# Minibinder mutations against a sugar O-acetyltransferase from Dialister

Target sequence: MDVFEEIWKTGTYDMESPAAGAVRQELGRSAQLCWEINGTDPLYHGEINDLIRELLPEFPEGSVMVPPFHIDMGRFMYVGKKCYINYGLSVMSLGGVIIKDNVMIGPNVTILTVNHDPKKLTIIHPSPVIIQSNAWIGANVSILPGVTIGEGAVIGTGSIVTRDVPAHAIAVGNPAKVVKYVG

Starting binder sequence: MEEYEFELSEEDLEDIVPQYMKVFEDEDNVEFEIDGLILYVTVYPIEDDEDNPEKKILTDMLLEFLAFLALNR

Computed backbone of the complex, before any changes:
């Protein structure tokens, strides 16, 4: 069984366990690819997109992710079709990040899928972030582990999203609260 | 009031802009008009002492995004 499948099944990653080798290998791979991408002349769009396709599984034609960005485990981040992700993205993706189709993400967004256990810091609890189709994420939004952003939801610039946001909801603030629904 | 013009692709006007216009469907501070490939956006003042901060946030998000679409066509 794949080490990462076991981590996700149990909801626990112990940094002192045998699984740590595979985790460090993926961290290293992703760090090197992000370094290469972020150091590439931004006018070389084709080279940047090829490197993104090495970093992320099945990154589709027609989706855009603008450097610089930092994704610590690119293997576990999935981006759907017709997405636009502005510069400055920061992701900790051990828990999985799934971005569906037609998602727009403003600059300097942070997505976290892990927490350290407060009683033993070498224990990490992954929990996925899912951003459903047609969501619109404003600049400087932080999305915490285990959050689902519902279809067509809008997250206002500067928000800290600590809980799921319903479909078609507009949420703002720290912590983000639903203020209205689209339509 | 402020008036903005964004020259957009036919694809953006058909596939992207409508979903953002829907976000502002019930808002009274933003109006849209499309003529050919030009999206006209009128933004009306928001009263400070009665403002809901989400109106300003959403309006700024819209203008920033439309500017991006117009420049990156």
């Amino acid at each position: 069984m794949d080490v990462f499948e076991e981590i996700w099944k149990t909801g626990t990653y112990d940094m002192e366990s045998p699984a740590a080798g595979a985790v460090r290998q993926e961290l290293g791979r992703s760090a090197q690819l992000c370094w290469e991408i972020n150091g590439t002349d931004p006018l070389y769009h084709g080279e940047i997109n090829d490197l993104i396709r090495e970093l992320l599984p099945e990154f589709p034609e027609g989706s855009v992710m603008v450097p610089p960005f930092h994704i610590d485990m690119g293997r576990f981040m999935y981006v759907g079709k017709k997405c636009y992700i502005n510069y400055g993205l920061s992701v900790m993706s051990l828990g999985g990040v799934i971005i569906k189709d037609n998602v727009m993400i403003g600059p300097n967004v942070t997505i976290l899928t892990v927490n350290h256990d407060p009683k033993k810091l070498t224990i990490i609890h992954p929990s996925p972030v899912i951003i459903q189709s047609n969501a619109w994420i404003g600049a400087n939004v932080s999305i915490l582990p285990g959050v689902t952003i519902g279809e067509g939801a809008v997250i206002g610039t500067g928000s800290i999203v600590t809980r799921d946001v319903p479909a078609h909801a507009i949420a703002v603030g720290n912590p983000a609260k639903v203020v209205k629904y689209v339509g | 009031m402020e008036e903005y013009e964004f020259e957009l692709s036919e694809e953006d006007l058909e596939d992207i802009v409508p979903q953002y216009m829907k976000v502002f469907e019930d808002e009274d501070n933003v109006e849209f008009e499309i003529d050919g490939l030009i999206l006209y956006v009128t933004v009306y003042p928001i009263e400070d002492d009665e403002d809901n901060p989400e109106k300003k946030i959403l309006t700024d998000m819209l203008l920033e995004f439309l500017a991006f679409l117009a420049l990156n066509r």

All structures here are computed, and each outcome is a prediction drawn from the modelled interface, not a measurement.

## Candidate 1: Q19L

Binder Q19, in helix 1, only grazes target N102 and N134. Is Q19L predicted to be a favourable change?

Result: Neutral, neither favourable nor harmful in the model. Leucine rests against target N134, apparently adding too little to matter. The starting design stays.

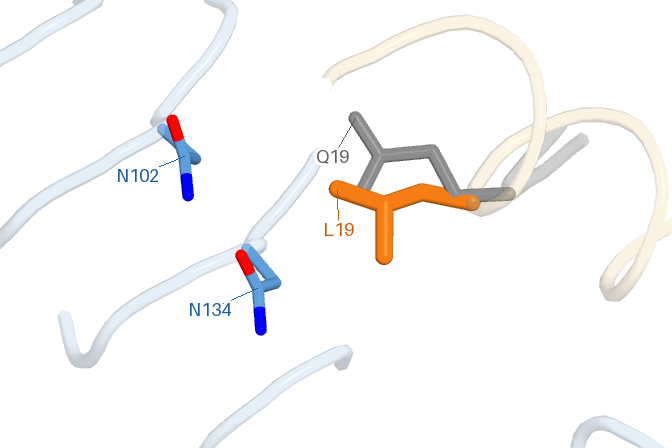
Q19L beside target N102 and N134, with the old side chain in gray, the new one in orange and target residues in blue. Here and below, any dashes link polar atoms that lie close in one sampled model; the discussion ignores those that don't recur across predictions.

## Candidate 2: E54I+L58V+L62Q

In binder helix 2, E54 lies against target V172 and V179, L58 against I170, and L62 against W136. What happens to predicted binding with E54I+L58V+L62Q?

Result: Predicted binding decreases, and the candidate is dropped. The binder cannot be placed reliably, so its new contacts are unknown. Shortening one leucine and making another polar may weaken a hydrophobic patch.

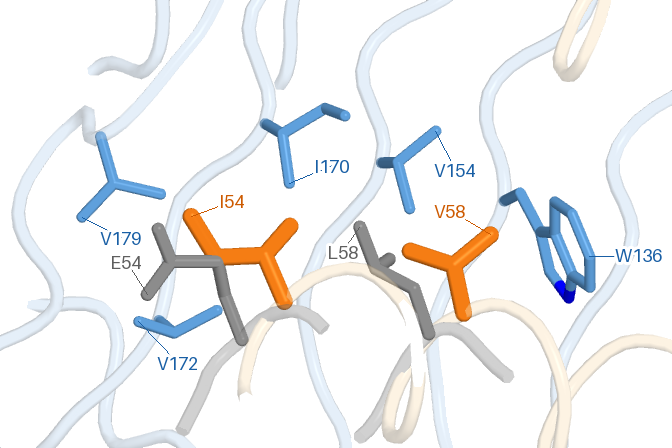
E54I and L58V with target W136, V154, I170, V172 and V179.

## Candidate 3: F24I+L62A

Binder F24, in helix 1, and L62, in helix 2, both touch target W136. Does predicted binding rise after F24I+L62A?

Result: No, it is predicted to fall sharply, and no dependable pose emerges. Both replacements are smaller, which could leave the tryptophan's broad ring poorly covered. The starting design stays.

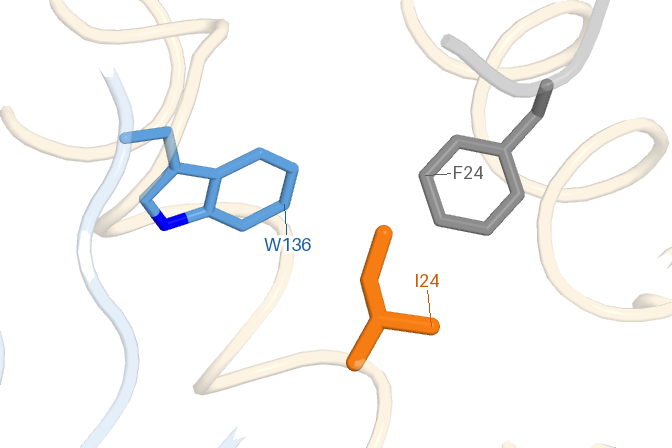
F24I near target W136, with the candidate laid onto the earlier design's pose.

## Candidate 4: I16K+L69M

Binder I16, in helix 1, touches target M104, while L69, in helix 2, has no lasting target contact. Would I16K+L69M be a step backward?

Result: No, a predicted step forward, and this becomes the best design so far. K16 lies along target Y84, N102 and M104 and hydrogen-bonds to N102 and the K82 backbone. Binder M69 reaches target Y84. Nearby, binder E11 and D12 gain contacts with target K82 and Y84, although binder Y20 loses target M104.

Lysine plausibly suits this mixed surface because its carbon chain can pack while its amine donates hydrogen bonds. Either mutation, or both, could account for the gain.

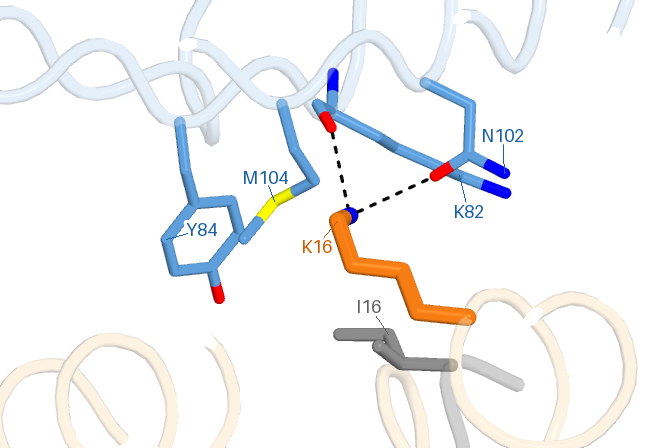
I16K with target K82, Y84, N102 and M104.

## Candidate 5: D15E+M61V

Binder D15, in helix 1, forms a salt bridge with target K82. Binder M61, in helix 2, touches target W136, G138 and G156. Is D15E+M61V favourable?

Result: No, it is predicted to be unfavourable and is dropped. E15 keeps the salt bridge, but V61 touches only target W136. Glycines leave room for a long side chain to approach the backbone, and valine is probably too short to use it, though D15E may also contribute.

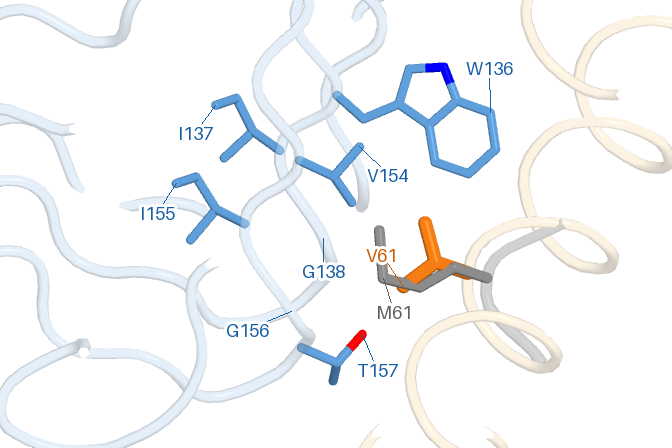
M61V with target W136, I137, G138 and V154 to T157.

## Candidate 6: F24I

Binder F24 rests on target W136. What happens to predicted binding when F24I is made alone?

Result: Predicted binding stays put, and the mutation is not kept. I24 has no lasting target contact, but binder Y20 regains target M104 and binder V23 reaches target V154, perhaps compensating. This points toward L62A, or the pairing, as the trouble in candidate 3, although that candidate had a different parent.

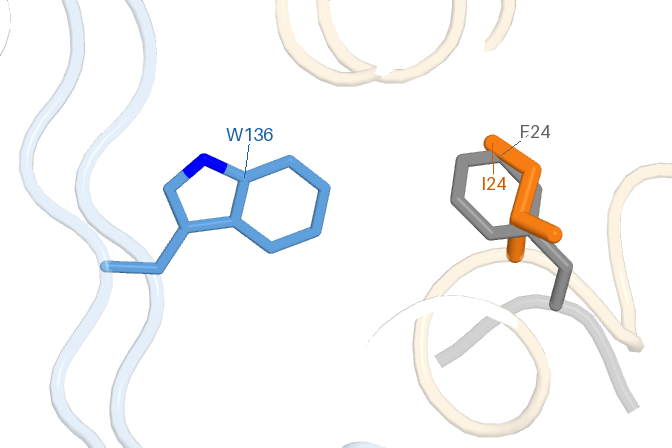
F24I beside target W136.

## Candidate 7: F24L+I57L+L62W

Binder F24 and L62 touch target W136, and I57, in helix 2, touches target G156. Does predicted binding rise after F24L+I57L+L62W?

Result: No, it falls in the model, and the candidate is dropped. L24 loses steady contact, while L57 adds target T157 and V172, and W62 adds target V154. However, binder M61 loses target W136 and binder F65 loses target G106. The bulky tryptophan may displace its neighbours, so extra contacts need not mean a better fit.

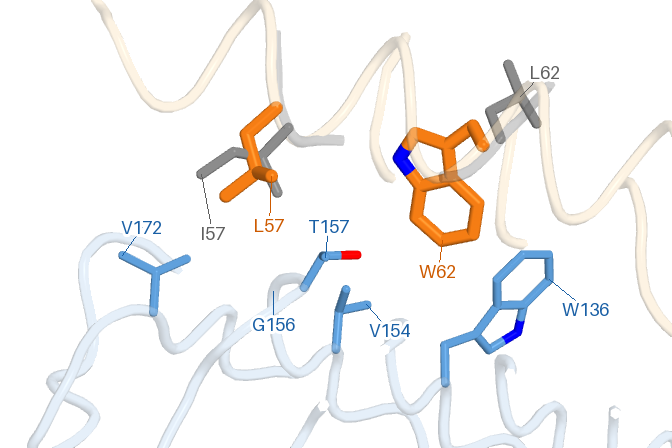
I57L and L62W with target W136, V154, G156, T157 and V172.

## Candidate 8: D26Y

Binder D26 sits in a loop and just brushes G183, at the end of the target chain. Would D26Y be a step backward?

Result: No, the prediction is more like standing still, and the mutation is not kept. Y26 settles against target G183, and binder E54 gains target K180. A terminal glycine probably offers an aromatic ring little burial.

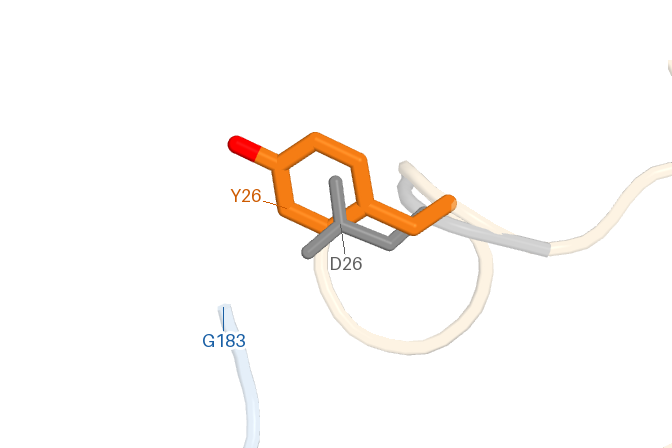
D26Y beside target G183.

## Candidate 9: L58I+L62I+F65E

In binder helix 2, L58 touches target I170, L62 touches W136, and F65 spans M104, I105, G106 and W136. Is L58I+L62I+F65E favourable?

Result: No, it is predicted to be strongly unfavourable and is dropped. With no trustworthy pose, the cause is uncertain. Glutamate would put a charge on a largely nonpolar surface, and the isoleucines, which branch closer to the backbone than leucine, may also fit poorly.

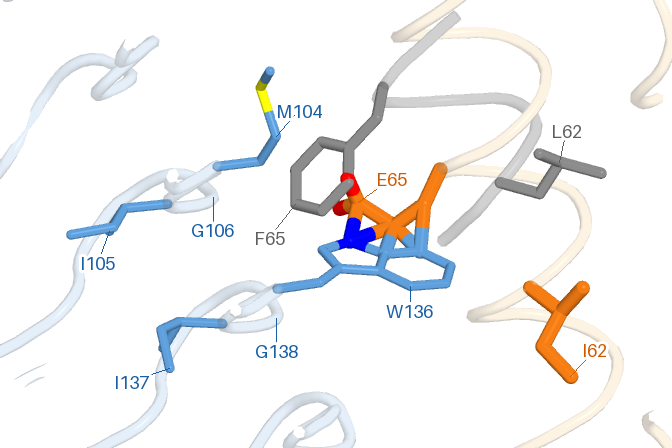
F65E and L62I with target M104 to G106 and W136 to G138.

## Candidate 10: Q19T+I57N+E64V

Binder Q19 now hydrogen-bonds to target N102 and N134. In helix 2, binder I57 touches target G156, and E64 skims target N86, P107 and A139. What happens to predicted binding with Q19T+I57N+E64V?

Result: Predicted binding decreases steeply, the binder's placement becomes uncertain, and the candidate is dropped. Threonine may be too short for glutamine's hydrogen bonds, asparagine gives up hydrophobic surface, and valine favours helices less than glutamate. These possibilities cannot be separated.

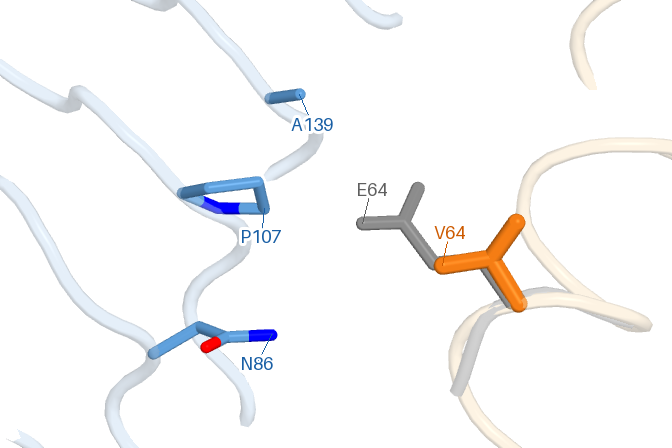
E64V near target N86, P107 and A139, with the candidate laid onto the earlier design's pose.

## Candidate 11: D15R+E54K

Binder D15 pairs with the charge of target K82, and binder E54 touches target V179. Does predicted binding rise after D15R+E54K?

Result: No, it is predicted to fall a long way, with no reliable pose, and the candidate is dropped. Both mutations turn a negative charge positive. Repulsion is a plausible cause, since binder position 15 faces target K82 and position 54 lies near target K180.

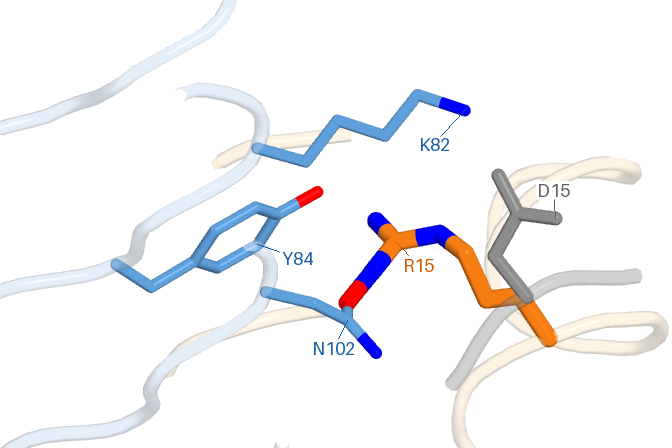
D15R with target K82, Y84 and N102.

## Candidate 12: N72Y

Binder N72, at the end of helix 2, touches target Y84. Would N72Y be a step backward?

Result: No, the model shows a step forward, making this the best design so far. Y72 lies on target V64 and V66, and binder F68 also gains target V64, while binder F65 loses target G106. This single mutation earns the credit, probably because the ring covers nonpolar strand surface that asparagine cannot reach.

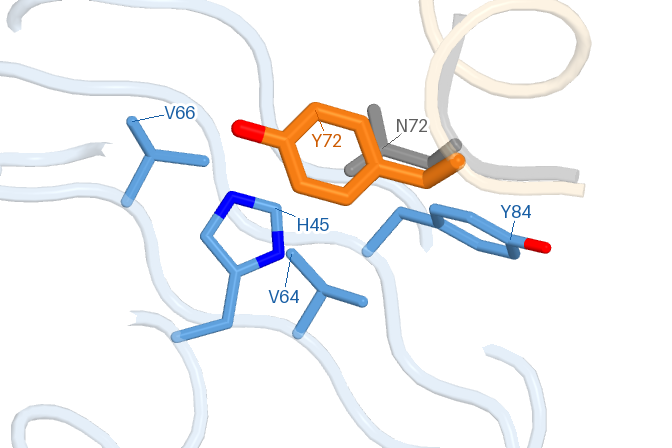
N72Y with target H45, V64, V66 and Y84.

## Candidate 13: Q19L+Y20F+K22E

In binder helix 1, Q19 touches and hydrogen-bonds to target N134, Y20 touches W136, and K22 touches V182. Is Q19L+Y20F+K22E favourable?

Result: Yes, it is predicted to be favourable and becomes the best design so far. L19 and E22 keep touching target N134 and V182, while F20 covers both target M104 and W136. Binder D15 gains a backbone hydrogen bond to target N102, and binder E11 loses a salt bridge to target K82.

Removing tyrosine's hydroxyl may let the ring sit better between nonpolar residues. Q19L alone made little difference to the starting design, hinting that the other mutations or the combination matter here.

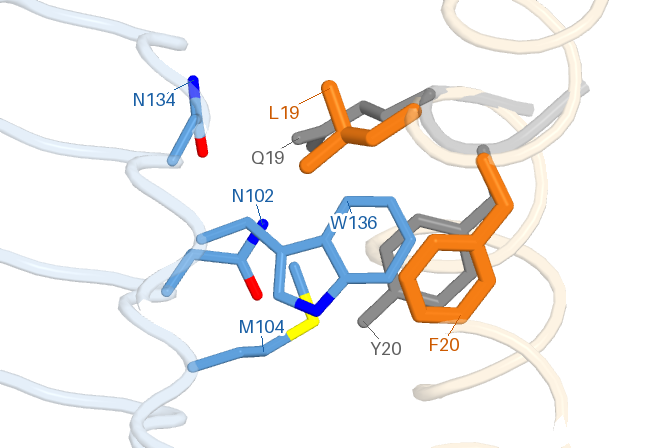
Q19L and Y20F with target N102, M104, N134 and W136.

## Candidate 14: E11A+L19V+E64W

Binder E11, in helix 1, touches target K82. Binder L19 and E64 touch target N134 and P107, respectively. What happens to predicted binding with E11A+L19V+E64W?

Result: Predicted binding decreases, and the candidate is dropped. A11 loses steady contact, V19 shifts to target M104, and W64 stays on target P107. Binder I57 and F68 lose target T157 and I85. Removing an acid beside a lysine may be costly, and tryptophan may nudge helix 2 without gaining new partners.

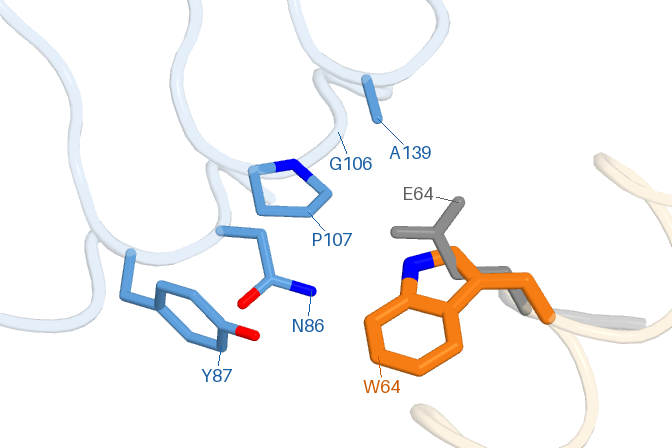
E64W with target N86, Y87, G106, P107 and A139.

## Candidate 15: D15N+F65M+R73N

Binder D15 forms a salt bridge with target K82 and a backbone hydrogen bond to N102. Binder F65 covers target M104, I105, G106 and W136, while the binder's terminal R73 has no lasting contact. Does predicted binding rise after D15N+F65M+R73N?

Result: Yes, it rises in the model, giving a new best design so far. N15 keeps only the backbone hydrogen bond, M65 keeps all but target G106, and N73 stays clear of the target. Flexible methionine may fit this nonpolar surface more comfortably, but the contacts do not explain the gain.

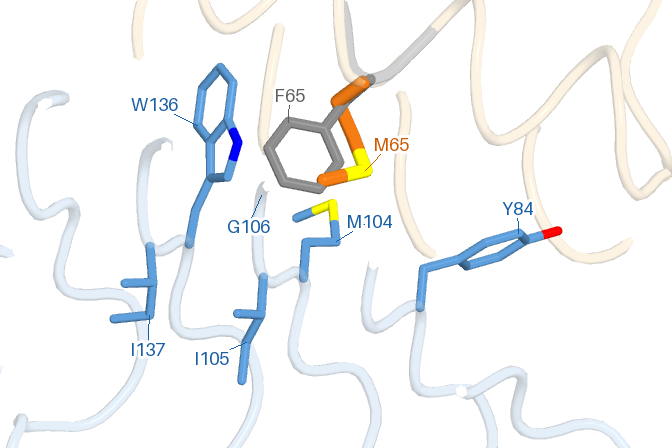
F65M with target Y84, M104 to G106, W136 and I137.

## Candidate 16: L19A+E22D+L62Y

Binder L19, E22 and L62 touch target N134, V182 and W136, respectively. Would L19A+E22D+L62Y be a step backward?

Result: Yes, predicted binding worsens greatly, no convincing pose remains, and the candidate is dropped. Shorter side chains at binder positions 19 and 22 may lose their reach, and tyrosine may crowd position 62. Smaller, larger, polar and differently branched replacements for L62 all appear in poorer candidates, suggesting a need for leucine's shape, though none is tested alone.

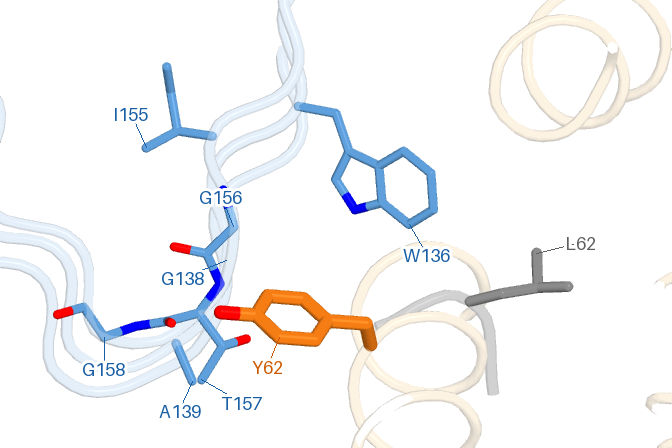
L62Y near target W136, G138, A139 and I155 to G158, with the candidate laid onto the earlier design's pose.

## Candidate 17: F20Y+E54T+F68Y

Binder F20 touches target M104 and W136, and binder E54 touches target V179. Binder F68, in helix 2, spans target V64, V66, Y84, I85 and N86. Is F20Y+E54T+F68Y favourable?

Result: No, it is predicted to be strongly unfavourable and is dropped. Y20 keeps its partners, and T54 only grazes target V172 and V179. Y68 keeps target N86 and hydrogen-bonds to Y87 but leaves the rest of its patch. Binder D12 also loses target Y84, and binder E64 its hydrogen bond to target N86. The hydroxyl at position 68 may draw the ring away from valuable packing, although the other mutations could share the cost.

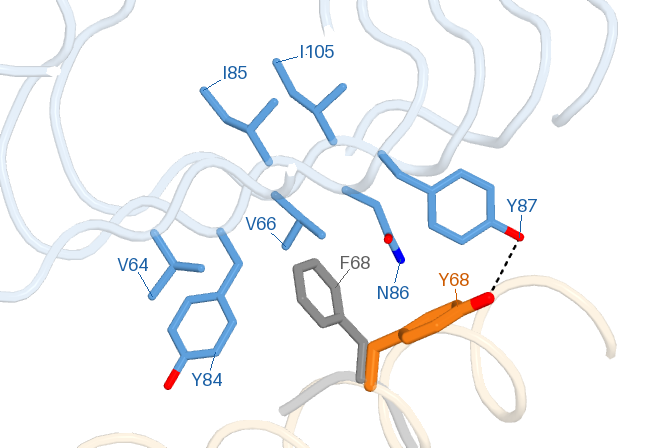
F68Y with target V64, V66, Y84 to Y87 and I105.

## The final design

Candidate 15 is the overall best, with a confidently modelled interface and far better predicted binding than the start. It carries D15N+I16K+Q19L+Y20F+K22E+F65M+L69M+N72Y+R73N.

Final binder sequence: MEEYEFELSEEDLENKVPLFMEVFEDEDNVEFEIDGLILYVTVYPIEDDEDNPEKKILTDMLLEMLAFMALYN

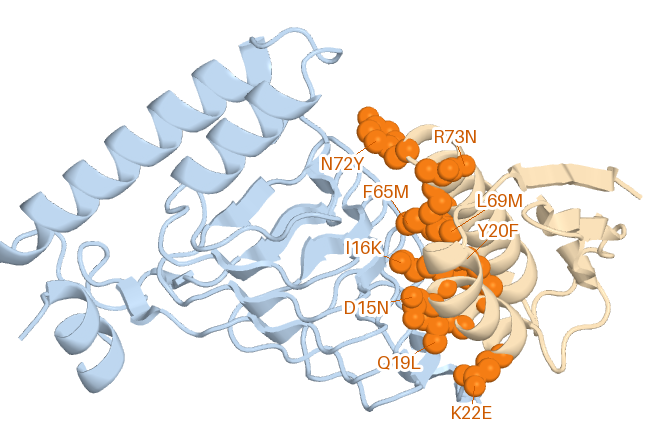
The final complex, with the target in pale blue, the binder in pale orange and side chains that differ from the start as orange spheres.

## What this target wants from a binder

The predictions favour hydrophobic cover over target M104 and W136, supplied by binder F20, V23, M61, L62 and M65. They lean toward leucine at position 62 and a long side chain at 61 that reaches target G138 and G156. Binder I57 and L58 extend this surface to target T157 and I170, while F24 appears replaceable.

On the patch around target V64, V66 and Y84, the predictions favour binder F68, M69 and Y72, with only Y72 shown to help by itself. Beside target K82 and N102, they favour binder K16, which both packs and hydrogen-bonds. Binder E27 keeps a salt bridge to target K180, but the one from position 15 appears dispensable.

The poorer candidates suggest avoiding a charge at binder position 65, shorter side chains at 58 and 61, a hydroxyl at 68, and positive charges at 15 and 54. Each warning comes from combined mutations and remains an inference.